An antibody Fv on a bacterial acylphosphatase: side-chain chemistry at a predicted interface

The target is a bacterial acylphosphatase, possibly one domain of a longer protein.

Target sequence: MKTGMHCVIYGRVQGVGFRQSTQKKAQALGVGGWVRNCENGSVELVAAGEQVAVQALVDWLEQGPLLAEVTQLEINPLTHFESFETFKVMAD

Starting antibody, heavy then light variable domain, each numbered sequentially: VH: QVQLVESGGGVVQPGRSLRLSCAASGFTFSEYNMHWVRQAPGKGLEWVAVITARRGTTYYADSVKGRFTISRDNSKNTLYLQMNSLRAEDTAVYYCARNRESSTGSDWSLGIWGQGTMVTVSS VL: DIQMTQSPSTLSASVGDRVTITCRASQSVDSFLAWYQQKPGKAPKLLIYKASSLQSGVPLRFSGSGSGTEFTLTISSLQPDDFATYYCQQDDDGWTFGQGTKVEIK

In silico complex, binder last:
Amino acid sequence: MKTGMHCVIYGRVQGVGFRQSTQKKAQALGVGGWVRNCENGSVELVAAGEQVAVQALVDWLEQGPLLAEVTQLEINPLTHFESFETFKVMAD
Amino acid sequence: QVQLVESGGGVVQPGRSLRLSCAASGFTFSEYNMHWVRQAPGKGLEWVAVITARRGTTYYADSVKGRFTISRDNSKNTLYLQMNSLRAEDTAVYYCARNRESSTGSDWSLGIWGQGTMVTVSS
Amino acid sequence: DIQMTQSPSTLSASVGDRVTITCRASQSVDSFLAWYQQKPGKAPKLLIYKASSLQSGVPLRFSGSGSGTEFTLTISSLQPDDFATYYCQQDDDGWTFGQGTKVEIK
């Protein structure tokens, strides 16, 4: 079963390798999508793929990489989402 | 005046251990993430390790992981680097550095540096 | 690992010249890039943080620009005090320095 999620991660989440770690995790899970830094200091992503794999990525976002301090995680299921071949760190 | 002063450098044989200290003054030490950065003679800068202010979380460069331990004693305003199993490639000047911002900020650039202490690992 | 590549490795210039140093990241580091100046036998000194913000006490002739993967440090009019080695560093994922650019008197 395919699913798509839009997530916004708040906290000390920029400058701690969050985007790069998310990409590595997503690639290991076979999840497509993208991740970027937001101007307000949050990290935003779209994840699409098999439901179990997408949920595993989203569960990991609650902790993030070692130096991150996640304080809030917004998770919004997507009704319409594209198929992604890979997971990319977006250039702003 | 904000100051960082490293000590404990010296000449040691490969496989031996050395402990570096960095004495901090002029700021609230417990509020800042602290780093070690090294520079081999005639070479560029290489980041070594960080220890965070709030949780004491440590993170290391791959080249030193498992051999070096960063620690801090906030009651003494002192940062440490325990270096075990030293190798010739660890020969460098070791700098203590502080984040530009306190631990509540988002910027991890290195705003304050010590003058360094020389570690030479040779037979 | 994010690799940082500086160019040029060495630059010869005269007092008054406009000097430009380029830094390229192997993947996007957003604006999490710093520039440092180092003189022989001295510790590095922070010049620019967050790609374009000038550190307190740094002369206005220094400026930084760029985001993502390509960044530039500019010295608008080189002064005798500016002959040094300059390093870029990403601080988005870890702390990786470029190889350095030595600015020498022509």
């Amino acid at each position: 079963m395919k699913t798509g999620m839009h997530c916004v991660i708040y906290g000390r989440v920029q400058g701690v390798g969050f985007r790069q770690s998310t990409q590595k995790k997503a690639q290991a899970l076979g999840v497509g999508g993208w991740v970027r830094n937001c101007e307000n200091g949050s990290v935003e992503l779209v994840a699409a793929g098999e439901q179990v794999a997408v949920q595993a990525l989203v569960d990991w976002l609650e902790q993030g990489p070692l130096l991150a301090e996640v304080t809030q995680l917004e998770i919004n299921p997507l009704t319409h989402f594209e198929s992604f071949e890979t997971f990319k760190v977006m250039a702003d | 005046q904000v100051q960082l002063v490293e000590s404990g450098g010296g000449v040691v044989q490969p496989g031996r251990s050395l402990r570096l200290s960095c004495a901090a003054s002029g700021f609230t030490f417990s509020e800042y993430n602290m780093h070690w950065v090294r520079q081999a003679p005639g070479k560029g800068l290489e980041w070594v390790a960080v220890i965070t202010a709030r949780r004491g979380t440590t993170y290391y460069a791959d080249s030193v992981k498992g051999r070096f331990t960063i620690s801090r004693d906030n009651s003494k305003n002192t940062l440490y680097l325990q270096m075990n199993s030293l190798r010739a490639e660890d020969t460098a000047v070791y700098y203590c550095a502080r984040n530009r911002e306190s631990s509540t900020g988002s910027d991890w650039s290195l705003g304050i540096w010590g003058q360094g202490t020389m570690v030479t690992v040779s037979s | 690992d994010i690799q940082m590549t500086q160019s040029p490795s060495t630059l010869s210039a005269s007092v008054g010249d406009r000097v430009t140093i380029t830094c390229r990241a192997s993947q996007s580091v957003d604006s999490f890039l710093a520039w440092y100046q180092q003189k022989p036998g001295k510790a590095p000194k922070l010049l620019i943080y967050k790609a374009s913000s000038l550190q307190s006490g740094v002369p206005l002739r220094f400026s930084g620009s760029g985001s993502g993967t390509e960044f530039t440090l500019t010295i608008s009019s080189l002064q005798p005090d500016d002959f040094a080695t300059y390093y870029c560093q990403q601080d988005d994922d870890g702390w990786t320095f470029g190889q350095g650019t030595k600015v020498e008197i022509k």

The structures and the judgments of binding below are all computed, and no experiment stands behind them.

The first variant combines two edits to the starting antibody, heavy-chain Thr52 to Gly in CDR-H2 and light-chain Asp93 to Thr in CDR-L3. It shows strongly reduced predicted binding to the target, and the baseline stays as it is. In the baseline, Thr52 makes only marginal contact with target Leu67, while Asp93 lies against target Gly17 and Gln20. The model finds no placement of the variant it can trust, so the new contacts cannot be read. Glycine removes a side chain and threonine removes a charge, but the pair cannot be separated.

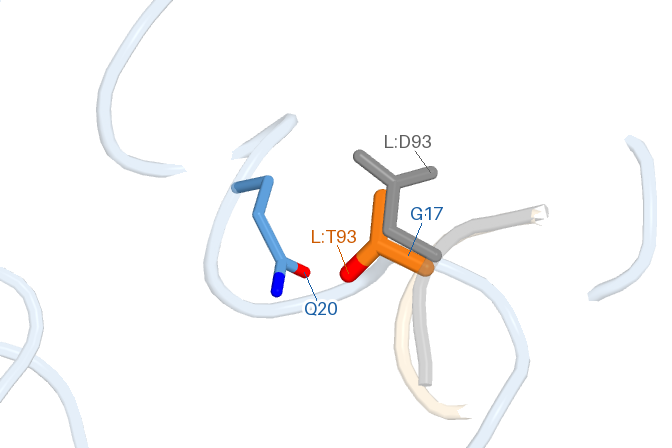
Light-chain Asp93 to Thr beside target Gly17 and Gln20, laid onto the earlier design's pose, with the old side chain gray, the new one orange and the target's residues blue. The close-ups each come from a single predicted structure, whose polar contacts are dashed; the text counts only contacts that most of the models share.

The next variant pairs heavy-chain Thr104 to Val in CDR-H3 with light-chain Phe32 to Pro in CDR-L1. Predicted binding with this pair worsens greatly, and neither edit is kept. Thr104 has only a slight contact with target Arg12, whereas Phe32 lays its aromatic ring against target Gln14 and Gly15. The variant's pose is too uncertain to show what replaces these contacts. Proline is smaller than phenylalanine and has no aromatic ring, which may contribute to the loss.

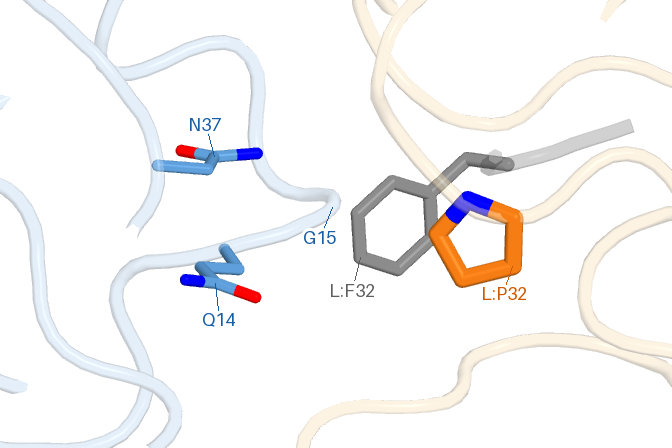
Light-chain Phe32 to Pro, with target Gln14, Gly15 and Asn37.

Two CDR-L1 edits come next, light-chain Gln27 to Thr and light-chain Phe32 to Ser. Together they are predicted to be unfavorable for binding, and the baseline is unchanged. Gln27 begins with a marginal contact to target Gln20, and Phe32 with its packing on Gln14 and Gly15. Neither Thr27 nor Ser32 keeps a lasting contact with the target. Elsewhere, heavy-chain Arg54 now rests against target Glu69 and heavy-chain Trp108 against target Arg12, yet the design still falls. The likely reason is that serine is too small to replace the phenylalanine surface.

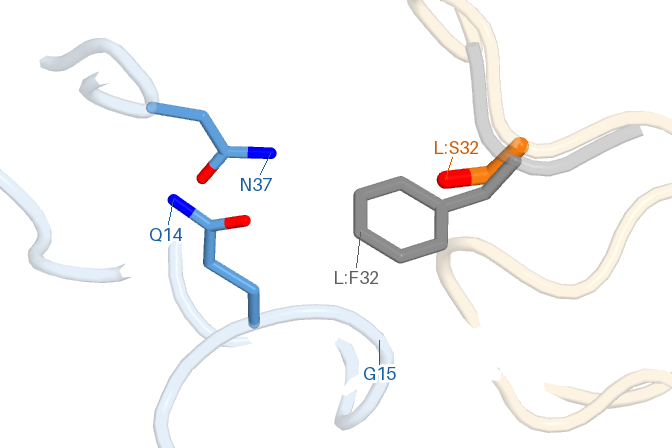
Light-chain Phe32 to Ser, with target Gln14, Gly15 and Asn37.

Heavy-chain Ser103 to Glu in CDR-H3 is then combined with light-chain Phe32 to Arg. The pair, when placed in the baseline, is predicted to shift binding unfavorably, and it is set aside. Ser103 had offered a backbone hydrogen bond to target Arg12; Glu103 forms a salt bridge with that arginine but also brings its negative charge near target Glu69. Arg32 still covers Gln14 and Gly15 and adds a hydrogen bond to Gln14. Heavy-chain Arg55 gains a salt bridge with Glu69, while heavy-chain Gly105 loses its backbone hydrogen bond to Arg12. The contacts do not clearly account for the decline, though the like charges near Glu69 may be part of it.

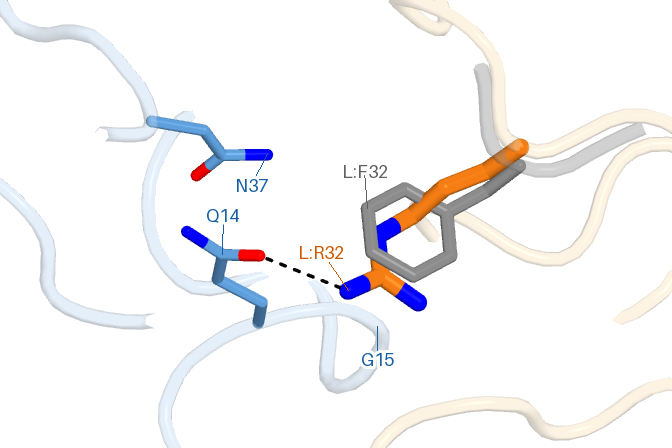
Light-chain Phe32 to Arg, with target Gln14, Gly15 and Asn37.

The following variant carries heavy-chain Tyr59 to Val in CDR-H2 and light-chain Asp93 to Leu. It shows much reduced predicted binding to the target, so the baseline remains in place. Tyr59 packs on target Leu67, and Asp93 sits against Gly17 and Gln20. No dependable pose is available for the variant. Valine offers less surface than tyrosine, and leucine replaces a charged side chain with a greasy one; either change could matter.

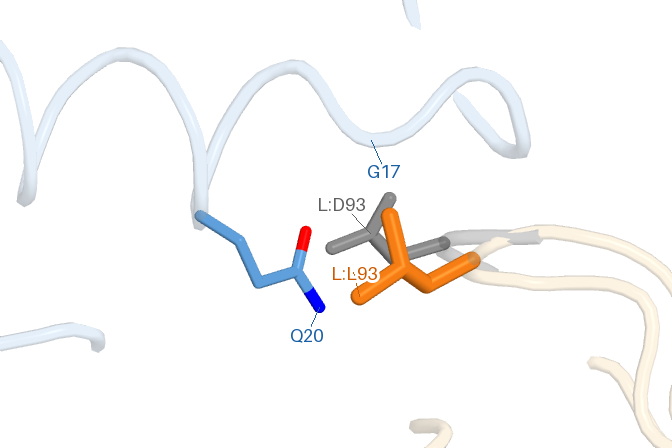
Light-chain Asp93 to Leu, with target Gly17 and Gln20.

Two CDR-H3 edits are now made together, heavy-chain Ser103 to Asp and heavy-chain Ser106 to Asn. Predicted binding with them improves, and both are carried into the new baseline. Where Ser103 made a backbone hydrogen bond to target Arg12, Asp103 makes a salt bridge with it, although its charge also lies near that of target Glu69. Asn106, like the serine before it, has only slight contacts around Arg12 and Gln14, now reaching Gly15 as well. Heavy-chain Trp108 gains a hydrogen bond to the backbone of Gly15. A negative charge facing Arg12 is a plausible source of the gain, but the two edits are not tested apart.

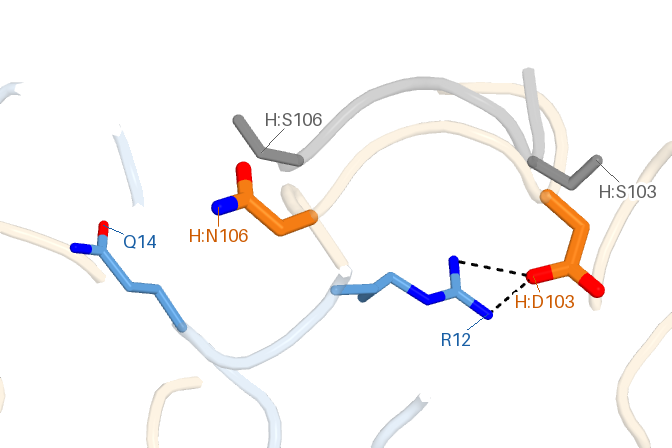
Heavy-chain Ser103 to Asp and Ser106 to Asn, with target Arg12 and Gln14.

On this baseline, heavy-chain Asn33 to Glu in CDR-H1 is joined by light-chain Val29 to Tyr in CDR-L1. The combination is predicted to be highly unfavorable for binding, and it is not adopted. Asn33 grazes target Arg12 and Val29 grazes target Arg19, so neither position contributes much beforehand. The model gives no reliable pose for the pair. Both new side chains are larger than the ones they replace, and crowding is one possible explanation.

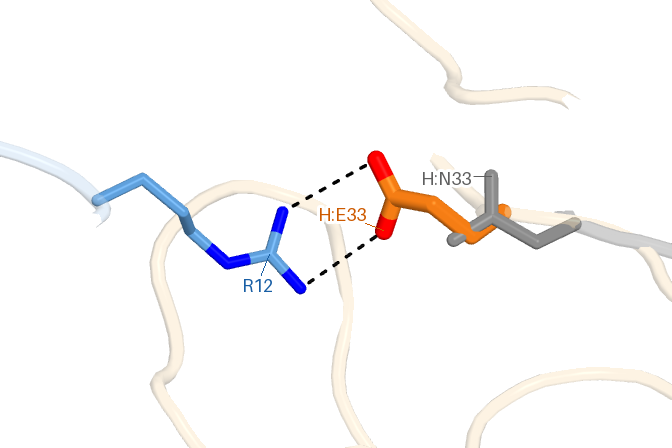
Heavy-chain Asn33 to Glu, with target Arg12.

Heavy-chain Thr57 to Ser in CDR-H2 and light-chain Phe32 to Asn form the next pair. In the baseline, they are predicted to shift binding strongly in the unfavorable direction, and both are dropped. Thr57 packs on target Leu66 and Leu67, but Ser57 only skims them. Phe32 covers Gln14 and Gly15, while Asn32 leaves both for a slight contact with target Asn37. Several heavy-chain residues pick up packing, yet Gly105 loses its backbone hydrogen bond to Arg12 and Trp108 its bond to the backbone of Gly15. Both edits shrink a side chain that had been packing, which probably weakens the interface.

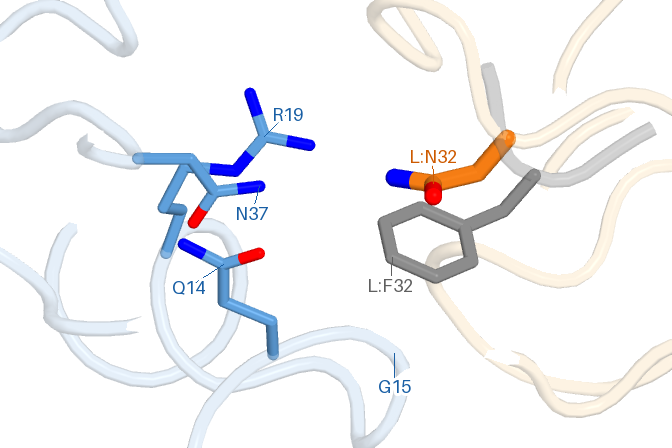
Light-chain Phe32 to Asn, with target Gln14, Gly15, Arg19 and Asn37.

A single edit follows, heavy-chain Asn33 to Asp in CDR-H1. The variant shows improved predicted binding to the target and becomes the baseline. Asn33 barely met Arg12, whereas Asp33 forms a salt bridge with it. Asp103 gives up its own salt bridge to the same arginine but retains a backbone hydrogen bond there. Heavy-chain Val50 and Tyr59 now pack on Leu67, and Arg54 on Glu69, although Arg55 loses a hydrogen bond to the backbone of target Ala68. The simplest inference is that the new negative charge suits the positive Arg12.

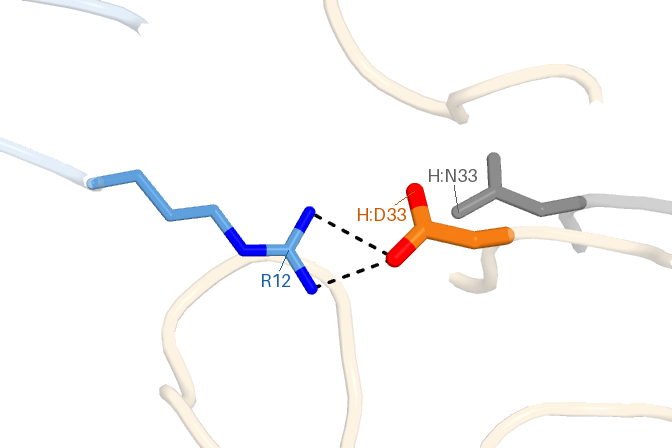
Heavy-chain Asn33 to Asp, with target Arg12.

Another single edit changes light-chain Asp92 to Leu in CDR-L3. Predicted binding worsens greatly with it, and the aspartate stays. Asp92 makes backbone hydrogen bonds with target Val16 and Gly17, a salt bridge with Arg19 and a hydrogen bond to Gln20. Leu92 keeps only the backbone link to Gly17, and light-chain Asp30 loses its hydrogen bond to Asn37. Leucine's uncharged, nonpolar side chain cannot replace what aspartate gives Arg19 and Gln20, which likely explains much of the loss.

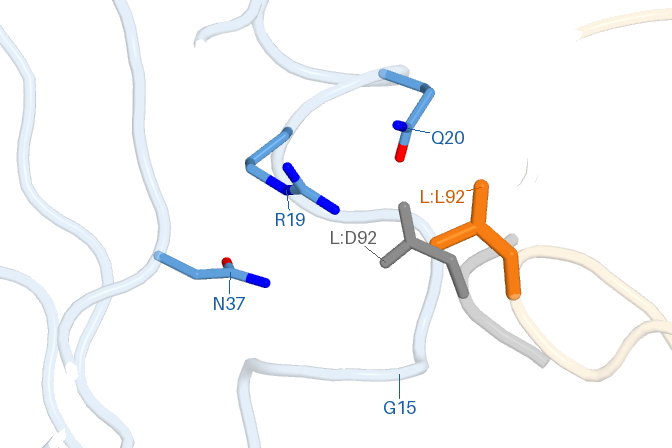
Light-chain Asp92 to Leu, with target Gly15, Arg19, Gln20 and Asn37.

At the neighboring CDR-L3 position, light-chain Asp93 to Val is tried alone. It is predicted to be unfavorable for binding, and the baseline keeps Asp93. Both side chains lie against Gly17 and Gln20, so the listed contacts do not reveal the difference. Valine's lack of polarity beside the polar Gln20 is a possible cause.

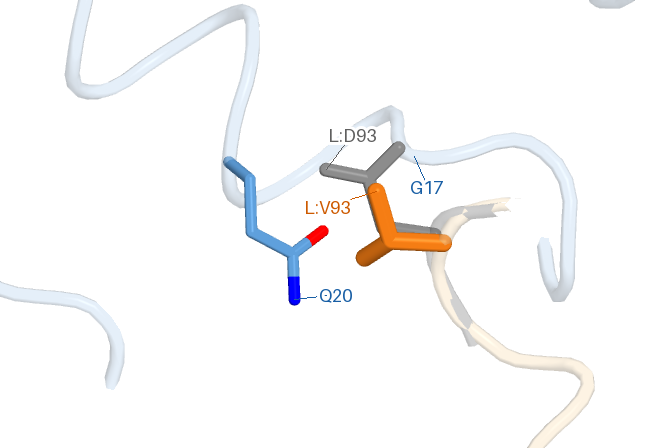
Light-chain Asp93 to Val, with target Gly17 and Gln20.

Heavy-chain Asp33 to Leu is next combined with light-chain Asp92 to Tyr. When placed in the baseline, the pair is predicted to shift binding very unfavorably, and neither edit is retained. Asp33 holds a salt bridge with Arg12, and Asp92 has its backbone bonds to Val16 and Gly17 along with its polar links to Arg19 and Gln20. The variant has no pose firm enough to interpret. Both edits remove a negative charge that faces a target arginine, a likely cost.

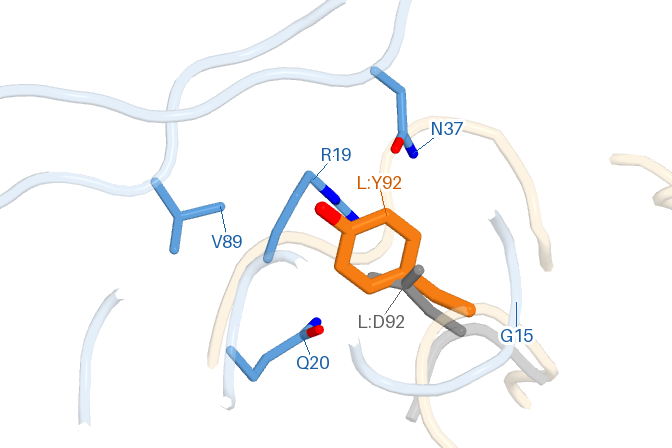
Light-chain Asp92 to Tyr, laid onto the earlier design's pose, with target Gly15, Arg19, Gln20, Asn37 and Val89.

The next variant joins heavy-chain Asp103 to Ala in CDR-H3 and light-chain Asp91 to Val in CDR-L3. It shows improved predicted binding to the target, and both edits enter the baseline. Ala103 preserves the backbone hydrogen bond to Arg12 that Asp103 had been making. Val91 touches Gly15 as lightly as Asp91 did. Heavy-chain Asn106 gains a hydrogen bond to Gln14, while Val50 no longer packs on Leu67. With Asp33 already paired to Arg12, a second acid at position 103 may be dispensable, but the share owed to each edit is unknown.

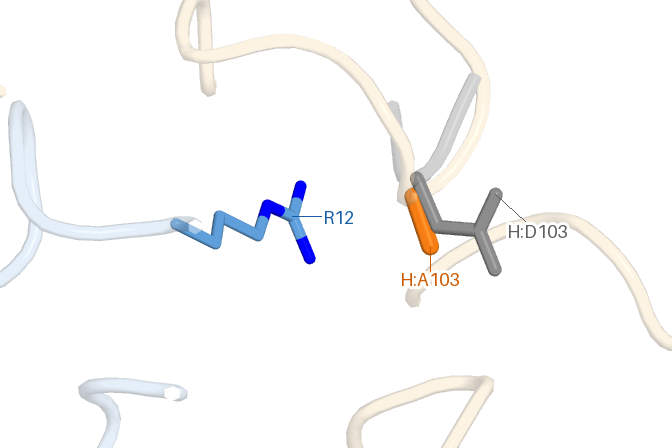
Heavy-chain Asp103 to Ala, with target Arg12.

Light-chain Asp92 to Glu and light-chain Asp93 to Glu are then made side by side. Predicted binding with the two glutamates worsens greatly, and both aspartates remain. Glu92 keeps the backbone bonds to Val16 and Gly17 and the salt bridge with Arg19, but exchanges its hydrogen bond to Gln20 for packing. Glu93 still meets Gly17 but no longer Gln20. Charge is unchanged, so the longer side chains may fit less well here.

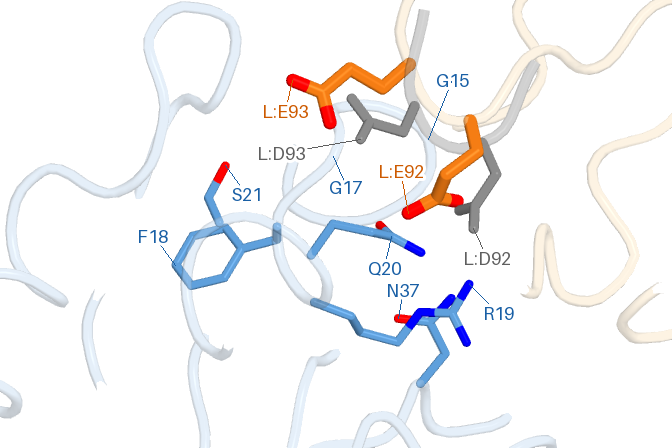
Light-chain Asp92 to Glu and Asp93 to Glu, with target Gly15, Gly17, Phe18, Arg19, Gln20, Ser21 and Asn37.

The last variant has one edit, light-chain Asp93 to Asn. It is predicted to be about neutral for binding, and the baseline keeps its aspartate. Asn93 lies against Gly17 and Gln20 just as Asp93 does. Asparagine is close to aspartate in size and also polar, which suggests that the negative charge itself matters little at this position.

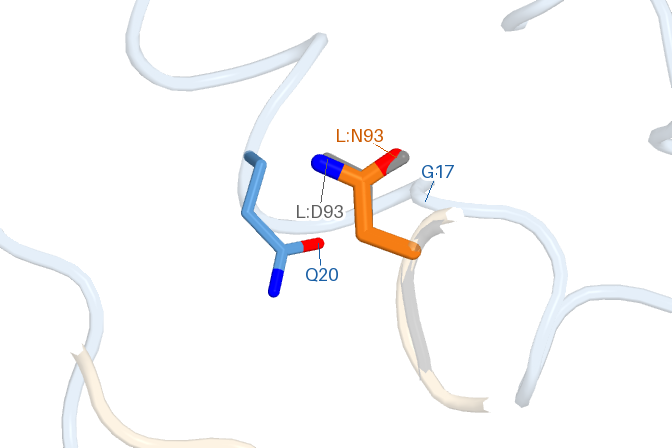
Light-chain Asp93 to Asn, with target Gly17 and Gln20.

The best design is therefore the baseline that combines heavy-chain Asn33 to Asp, Ser103 to Ala and Ser106 to Asn with light-chain Asp91 to Val. It is predicted to bind far better than the starting antibody.

Final antibody, heavy then light variable domain: VH: QVQLVESGGGVVQPGRSLRLSCAASGFTFSEYDMHWVRQAPGKGLEWVAVITARRGTTYYADSVKGRFTISRDNSKNTLYLQMNSLRAEDTAVYYCARNRESATGNDWSLGIWGQGTMVTVSS VL: DIQMTQSPSTLSASVGDRVTITCRASQSVDSFLAWYQQKPGKAPKLLIYKASSLQSGVPLRFSGSGSGTEFTLTISSLQPDDFATYYCQQVDDGWTFGQGTKVEIK

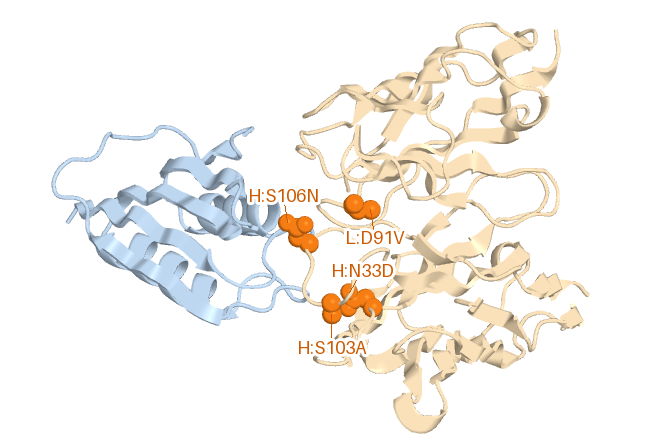
The whole final complex, with the target pale blue, the antibody pale orange and the side chains that differ from the start shown as orange spheres.

The predictions favor a binder that answers this target's arginines with well-placed acids. Heavy-chain position 33 wants aspartate, which pairs with Arg12; glutamate and leucine there fare badly, though each is tried only alongside another edit. Light-chain position 92 also wants aspartate, for Arg19 and Gln20. Leucine alone is costly there, and tyrosine and glutamate appear only in failing pairs. Light-chain position 93 accepts aspartate or asparagine, small polar residues beside Gly17 and Gln20, but not valine.

Light-chain position 32 seems to need the broad aromatic face of phenylalanine against Gln14, since proline, serine, arginine and asparagine all occur in weaker designs, always with a second edit. Heavy-chain Thr57 and Tyr59 cover the greasy Leu66 and Leu67 patch, and trimming either coincides with a large predicted loss, again in pairs. At heavy-chain position 103, the backbone hydrogen bond to Arg12 survives with alanine, so a charged side chain looks unnecessary once Asp33 is present. Heavy-chain Arg54 meets Glu69, and Trp108 lies across Arg12, Gly15 and Val16; both are sensible to keep, though neither is tested by substitution. What to avoid is greasy replacements for the light-chain acids at 92 and 93, small ones for the packing residues, and the assumption that a longer acid can stand in for aspartate.